Our starting design is an 85-residue minibinder that lays its second and third helices against a target helix and the strands beside it. The target is a TrmB N-terminal domain-containing transcription regulator from Methanosarcinales.

Target sequence: MKTAVESLRDLGLTEYEAKVYAALVKIRSGTASDIHLVSGIPRSAVYGALNRLEERGIVEVQSSKPMRYRAVPPETALEKLKNDFVCESENALISLKEIYQTQKIEAREEAVWTISGVKNVSDKIIEMIRGAQTDIIFAASYPSFHEIAKTYPIFENVKGEIINKIEEGVTVRVTGSRSEELEEITKNIPGAQIRAFPADKSIAGGGLLITDGNEALITIVSENVNTRICDLTAIYTSGEGAVSIFKHFVETEWDASVSV

Starting binder: SEKKAVKWFKKEARKMLKDQEKKLDKFDDGDDPKVKAIKKFLKILMTVNDNDPNDTVKSAKRQLQFIKILVKIFRTVLELIEKSS

Backbone model:
């Protein structure tokens, strides 16, 4: 169990600020000298901490000689710290998102990125679906797809995102091996265009997701022979040349597929 | 040993990439821009295969699986280009 001081530090206070607030909670109110005696913090450092705590709104000041300080009740103080943390997180997101989007445009180079683990691959699939503006096409032939679904709810995590995109007018096409999984997709995502590979044809035991003709994700399933646990690994690329290859392939598989 | 198995998987992957690269010699980049794109992508895959810092048997085997799938896709696309020329 973390101490109160440790938790306050995780919410953005310095060690001294956390100790000063905790001391004030213990004594309710006092002078900087009182806080020094209770906390053991050097008197000069107490003043700086008090000033910062007042700026945050979790310490109140009475103008007297000497000045007196009072702790804002912990429930109110912790709510203020939590809200400040959320605001800082949102500000960081705005700044980092802009930098990230600029880098993504410039990084349409012919590079390949590896993603390991069912959760990480699922998160990438969701990211690609959320970013799609015009078209999503998925083609899959997995002998162990049913086993992946047992270990991680990829379809459940992705289903809502696909439905939202269909409602936004994005075209969604799915083709794959005939299976109970393909039937489940048909039943649960009625706006998607769904086809099945001809009986004798399949892709080479993998998955291919393309969004907007701009990004491609190629997935494979591996199984630990001893545990029978399936895992997922993927390669991601947004290189124009590479994506054009995978798009040509998947469009050919789609054209050869039959309506279910 | 584990180091020996990793070397074998990487060698097989490099062999498949080299074989596919040779099959492109009969194609002219001017026939379809995808031929040039496949050549570039094969060089990227060769670099990734040769320089993968994760030297486990599991990683090397998965990388070979990816290369097998990619080479099959390349062959399929090249056949389509050849038929349409």
């Amino acid at each position: 169990m973390k101490t109160a001081v440790e938790s306050l530090r995780d919410l953005g206070l310095t060690e001294y600020e956390a100790k000063v607030y905790a001391a004030l909670v213990k004594i309710r109110s006092g002078t900087a000298s009182d806080i020094h005696l209770v906390s053991g913090i050097p008197r000069s450092a107490v003043y700086g901490a008090l000033n910062r705590l007042e700026e945050r709104g979790i310490v109140e000041v009475q103008s007297s000689k000497p000045m007196r300080y009072r702790a804002v009740p912990p429930e109110t103080a912790l709510e203020k710290l939590k809200n400040d943390f959320v605001c800082e997180s949102e500000n960081a997101l705005i700044s980092l998102k802009e930098i990230y989007q600029t880098q993504k445009i410039e990084a349409r180079e012919e590079a390949v990125w590896t993603i390991s683990g069912v959760k990480n691959v699922s998160d990438k699939i969701i990211e690609m679906i959320r970013g799609a503006q015009t078209d999503i096409i998925f083609a899959a032939s997995y002998p162990s797809f049913h086993e992946i679904a047992k270990t991680y709810p990829i379809f459940e995590n992705v289903k809502g995102e696909i439905i939202n995109k269909i409602e936004e007018g994005v075209t969604v096409r799915v083709t794959g091996s005939r299976s109970e999984e393909l039937e489940e997709i048909t039943k649960n995502i009625p706006g998607a265009q769904i086809r099945a590979f001809p009986a004798d044809k399949s892709i080479a035991g993998g998955g291919l997701l393309i969004t907007d003709g701009n990004e491609a994700l190629i997935t494979i399933v591996s199984e630990n022979v001893n545990t029978r646990i399936c895992d997922l690994t993927a390669i991601y690329t947004s290189g124009e040349g590479a994506v054009s290859i995978f798009k040509h392939f998947v469009e050919t598989e789609w054209d050869a597929s039959v309506s279910v | 040993s584990e180091k020996k198995a990793v070397k074998w998987f990487k060698k097989e992957a490099r062999k498949m990439l080299k074989d596919q690269e040779k099959k492109l010699d009969k194609f002219d980049d001017g026939d379809d821009p995808k031929v040039k794109a496949i050549k570039k992508f094969l060089k990227i895959l060769m670099t990734v295969n040769d320089n993968d810092p994760n030297d486990t048997v599991k990683s090397a085997k998965r990388q070979l699986q990816f290369i097998k799938i990619l080479v099959k896709i390349f062959r399929t696309v090249l056949e389509l280009i050849e038929k349409s020329s």

The binder's Phe41, Leu70, Ile73 and Phe74 gather around the target helix at Ile245, Phe246 and Phe249, while its Phe66 and Ile69 rest on the strands. Every structure and binding outcome here is computed, and none is measured in the lab. Changes are always to the binder, and we compare each variant with the baseline, the best design so far.

We begin with Phe66Glu + Thr76Ala + Leu80Ile. Phe66 covers the target's Ile218, Ile220 and Ile235, Thr76 meets its Phe249, and Leu80 its His248 and Thr252. Predicted affinity decreases, and the binder can't be placed reliably. A charge on those greasy strands is a plausible cause, though the changes can't be separated.

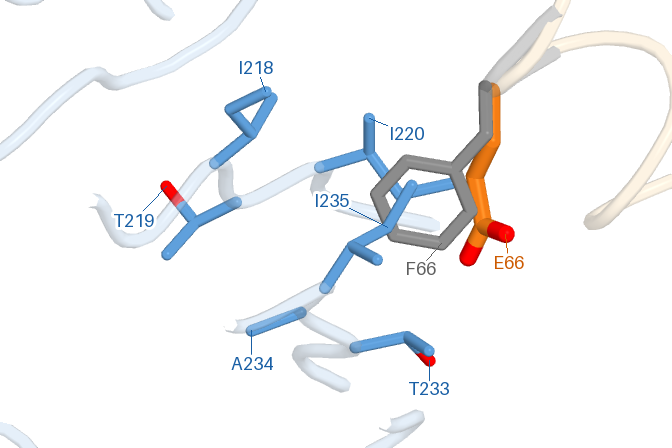
Phe66Glu overlaid on the baseline pose near target Ile218, Ile220 and Ile235, with the old side chain gray, the new orange and the target blue. Throughout, dashed lines are the polar contacts of just the one model drawn; a bond that most other predictions lack is treated as absent in the text.

Now take Phe41Leu + Leu80Met. Phe41, on helix 2, sits among the target's Val112, Ala242 and Phe246, and Leu80 lies against its His248 and Thr252. What this variant does to predicted binding is reduce it. The pose is uncertain. Both replacements are hydrophobic, so shape may be the issue.

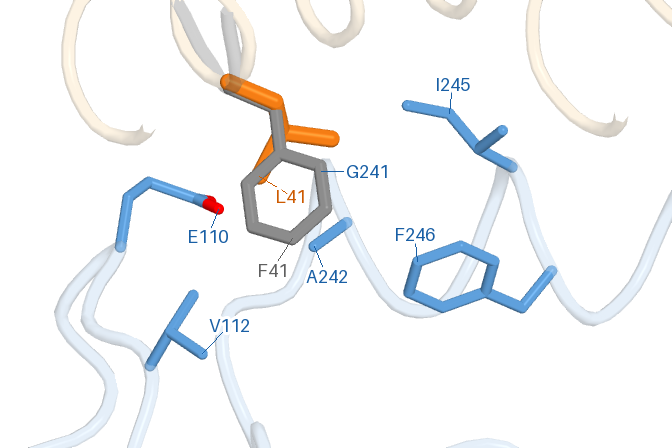
Phe41Leu overlaid on the baseline pose near target Val112, Ala242 and Phe246.

Ile73Phe alters a helix 3 residue that touches the target's Phe246 and Phe249. Under this change, computed affinity goes down. There is no dependable pose to inspect, but I suspect the space by those rings suits isoleucine's shape more closely than another ring's.

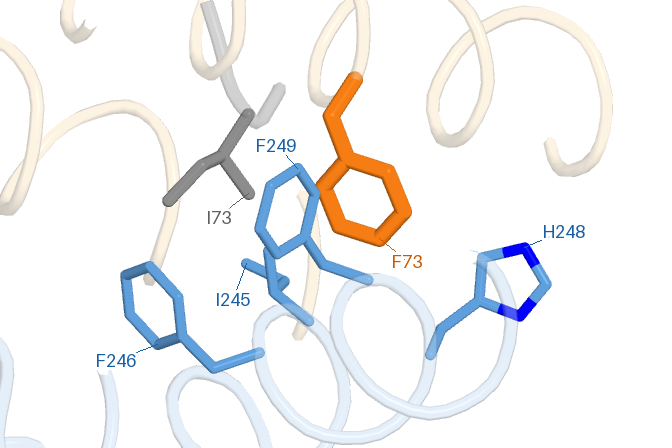
Ile73Phe near target Phe246 and Phe249.

In Gln65Asn + Leu70Lys + Phe74Met, the original residues contact the target's Ile220, Phe246 and Ile245, respectively. Swap these in and the binder is predicted to end up much weaker, with no clear placement. Lysine brings a charge into the hydrophobic core, which is probably costly, though its companions may contribute.

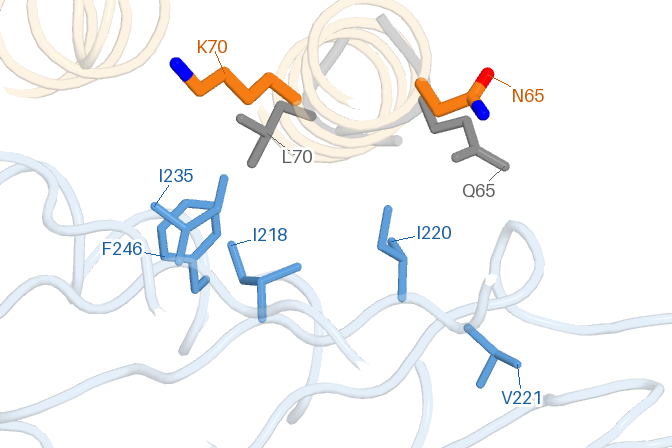
Leu70Lys and Gln65Asn overlaid on the baseline pose near target Ile220 and Phe246.

Consider Lys34Gln + Phe41Arg + Ile73His. Lys34 leans on the target's His248, while Phe41 and Ile73 share its Phe246. With these changes, binding would probably be severely compromised. The binder finds no trustworthy position, perhaps because arginine and histidine put polar groups on a surface that hydrophobic side chains were covering.

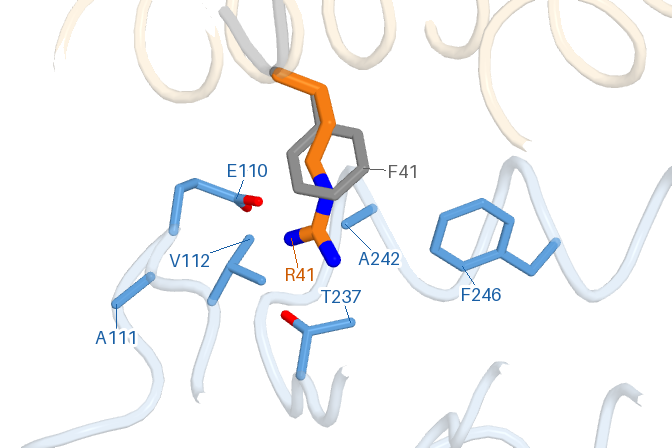
Phe41Arg overlaid on the baseline pose near target Val112, Ala242 and Phe246.

Phe41Met changes only the residue nestled among the target's Val112, Ala242 and Phe246. Introducing it lowers predicted affinity and leaves the pose in doubt. Here we can assign the loss to a single position, and the inference is that a flexible hydrophobic chain can't replace the flat phenyl ring.

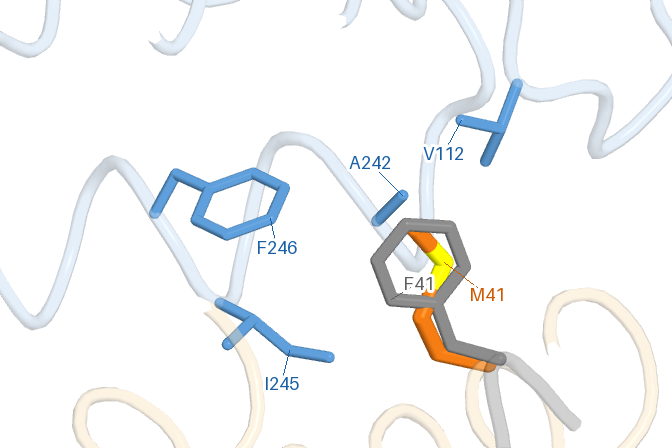
Phe41Met near target Val112, Ala242 and Phe246.

Next comes Ile44Arg + Phe66Lys + Leu70Met. Ile44 touches the target's Glu110, Phe66 its strand isoleucines, and Leu70 its Phe246. Modelled affinity decreases sharply. Without a reliable pose, we can't say whether arginine reaches Glu110. Both charges tried at 66 have now accompanied losses, consistent with a need for a nonpolar residue.

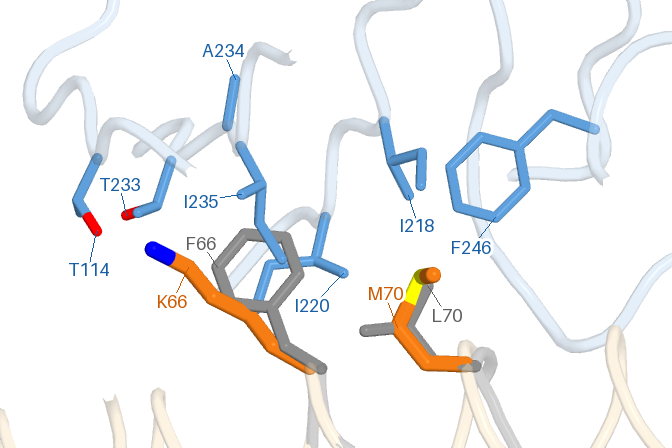
Phe66Lys and Leu70Met overlaid on the baseline pose near target Ile218, Ile220, Ile235 and Phe246.

Ile73Val + Phe74Ile trims neighbouring residues, the first against the target's Phe246 and Phe249, the second against its Ile245. The expected effect is to reduce binding. The placement is unresolved, but smaller side chains could leave gaps along the target helix.

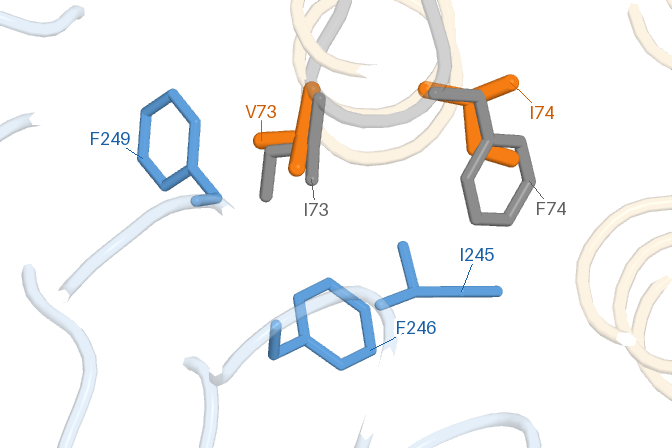
Ile73Val and Phe74Ile near target Ile245, Phe246 and Phe249.

Leu80Trp sits near the end of helix 3, where leucine meets the target's His248 and Thr252. Under this change, predicted affinity goes up, and the variant becomes our baseline. Trp80 rests on Thr252, with no steady His248 contact in this model. The contacts don't explain the gain, though a broad ring may cover this edge better.

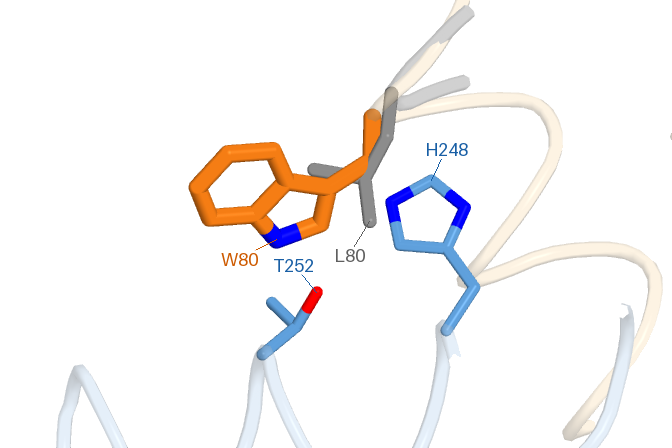
Leu80Trp near target His248 and Thr252.

With Trp80 in place, we try Leu70Phe + Phe74Ile + Val77Leu. Leu70 contacts the target's Phe246, Phe74 its Ile245, and Val77 its His248 and Phe249. Swap these in and we get a far weaker binder by prediction, with no settled pose. Everything stays hydrophobic, so redistributing bulk probably spoils the fit.

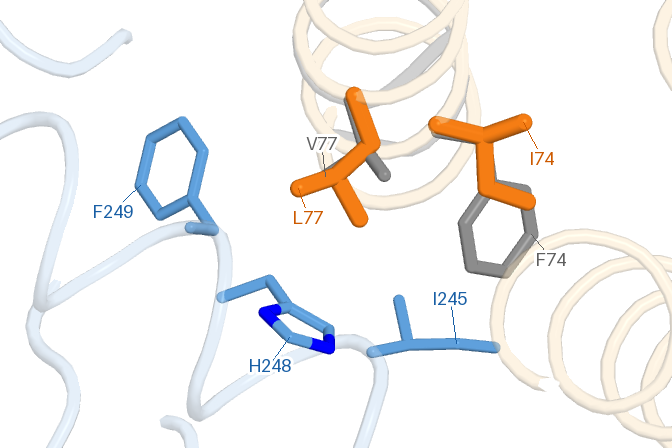
Val77Leu and Phe74Ile near target Ile245, His248 and Phe249.

Now take Val48Arg + Phe66Leu + Ile69Phe. Val48, on helix 2, has no steady target contact. Phe66 spans the target's Ile220 and Thr233 through Ile235, and Ile69 touches only its Ile220. With these changes, binding would probably be greatly improved, so all three join the baseline.

Arg48 lies against the target's Val112 and hydrogen bonds to its Thr114. Leu66 keeps Ile220 and Ile235, while Phe69 spreads across Ile203, Gly206, Leu208, Ile218 and Ile220. The binder's Ile44, Leu70 and Ile73 also gain the target's Val112, Ile218 and Leu208, respectively, though Gln65 loosens from Ile220. Perhaps a smaller residue at 66 lets the ring at 69 settle onto the strands, but no change earns the credit alone.

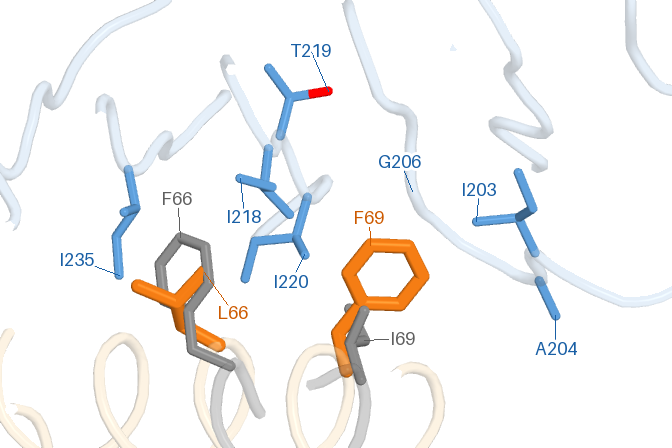
Ile69Phe and Phe66Leu near target Ile203, Gly206, Ile218, Ile220 and Ile235.

Phe41Tyr + Ile73Arg revisits the pair sharing the target's Phe246, with Ile73 now also touching its Leu208 and Phe249. Introducing these changes lowers predicted affinity steeply, and the pose becomes unreliable. Either a hydroxyl or a charge could be hard to bury among such nonpolar neighbours.

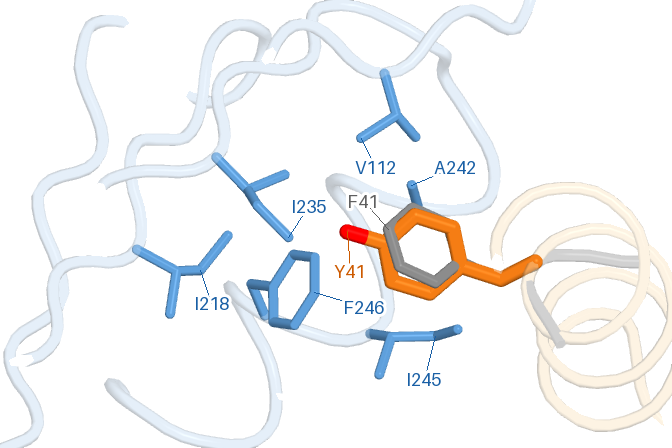
Phe41Tyr near target Val112, Ala242 and Phe246.

In Phe41Glu + Gln65Arg + Phe69Trp, Phe41 starts against the target's Val112, Ala242 and Phe246, Gln65 grazes its Ile220 through Ser222, and Phe69 covers its strand patch. Computed affinity decreases.

Arg65 hydrogen bonds to the target backbone at Val221, and Trp69 does so at Gly207 and Thr219. But Trp69 gives up Leu208 and Ile218 while reaching Phe249, and Glu41 retains only Ala242. The binder's Ile44 loses Glu110 and Val112, and its Ile73 loses Leu208. The new hydrogen bonds apparently don't repay the lost hydrophobic contact.

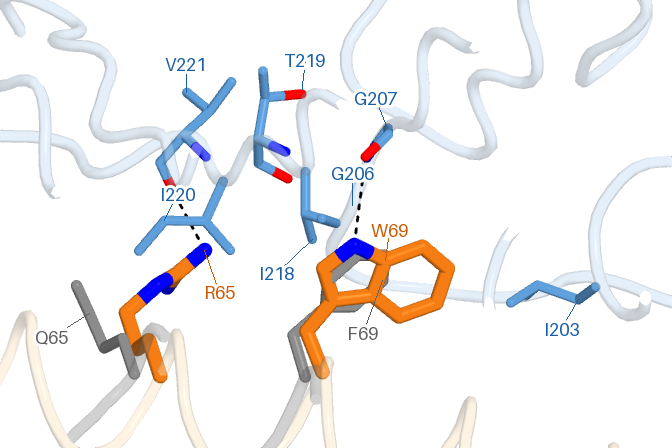
Phe69Trp and Gln65Arg near target Gly206, Gly207, Thr219, Ile220 and Val221.

Lys34Leu + Thr76Arg alters the rim, where Lys34 touches the target's Ser244 and His248, and Thr76 its Phe249. The predicted effect is to improve binding, and we keep both. Leu34 holds the same partners, while Arg76 stays on Phe249 and forms a salt bridge with the target's Glu253. The binder's Lys40 and Ile44 let go of Glu110. The salt bridge is an appealing explanation, but leucine's nonpolar surface may help too.

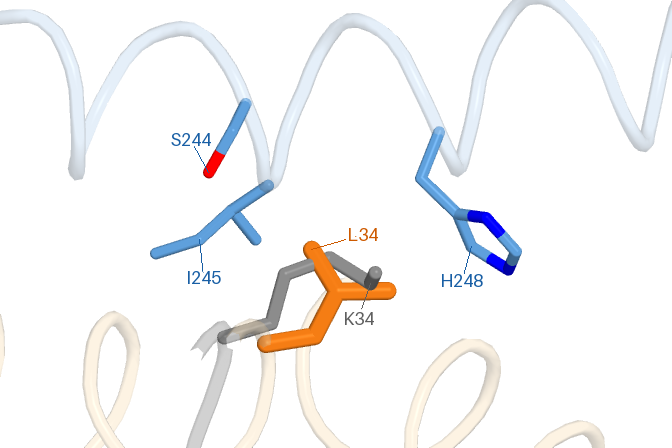
Lys34Leu near target Ser244, Ile245 and His248.

That gives us the best design overall, Lys34Leu + Val48Arg + Phe66Leu + Ile69Phe + Thr76Arg + Leu80Trp. It is predicted to bind far better than the start, with a confidently modelled interface in which Trp80 touches both His248 and Thr252 of the target.

Final binder: SEKKAVKWFKKEARKMLKDQEKKLDKFDDGDDPLVKAIKKFLKILMTRNDNDPNDTVKSAKRQLQLIKFLVKIFRRVLEWIEKSS

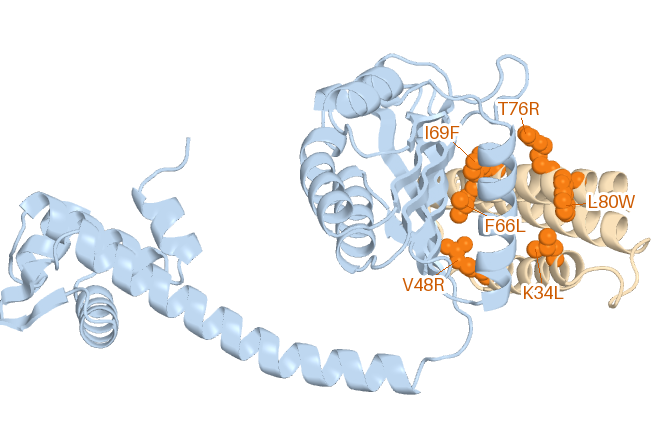
The whole final complex, with the target pale blue, the binder pale orange and side chains that differ from the start as orange spheres.

So what does this target want? The predictions favor a closely fitted hydrophobic core around its Ile245, Phe246 and Phe249, supplied by the binder's Phe41, Leu70, Ile73, Phe74 and Val77. Phe41 and Ile73 have the clearest support, since each fares worse when replaced alone. Over the target's strands, they favor Leu66 with Phe69, tested together with Arg48 reaching the target's Thr114.

At the rim, they favor a large aromatic at binder position 80, and Leu34 paired with an Arg76 that meets the target's Glu253. They argue against charged or polar groups at binder positions 41, 66, 70 and 73, although that evidence comes from combined changes. They also warn against resizing the residues that grip the target's Phe246, and against trading hydrophobic coverage for hydrogen bonds.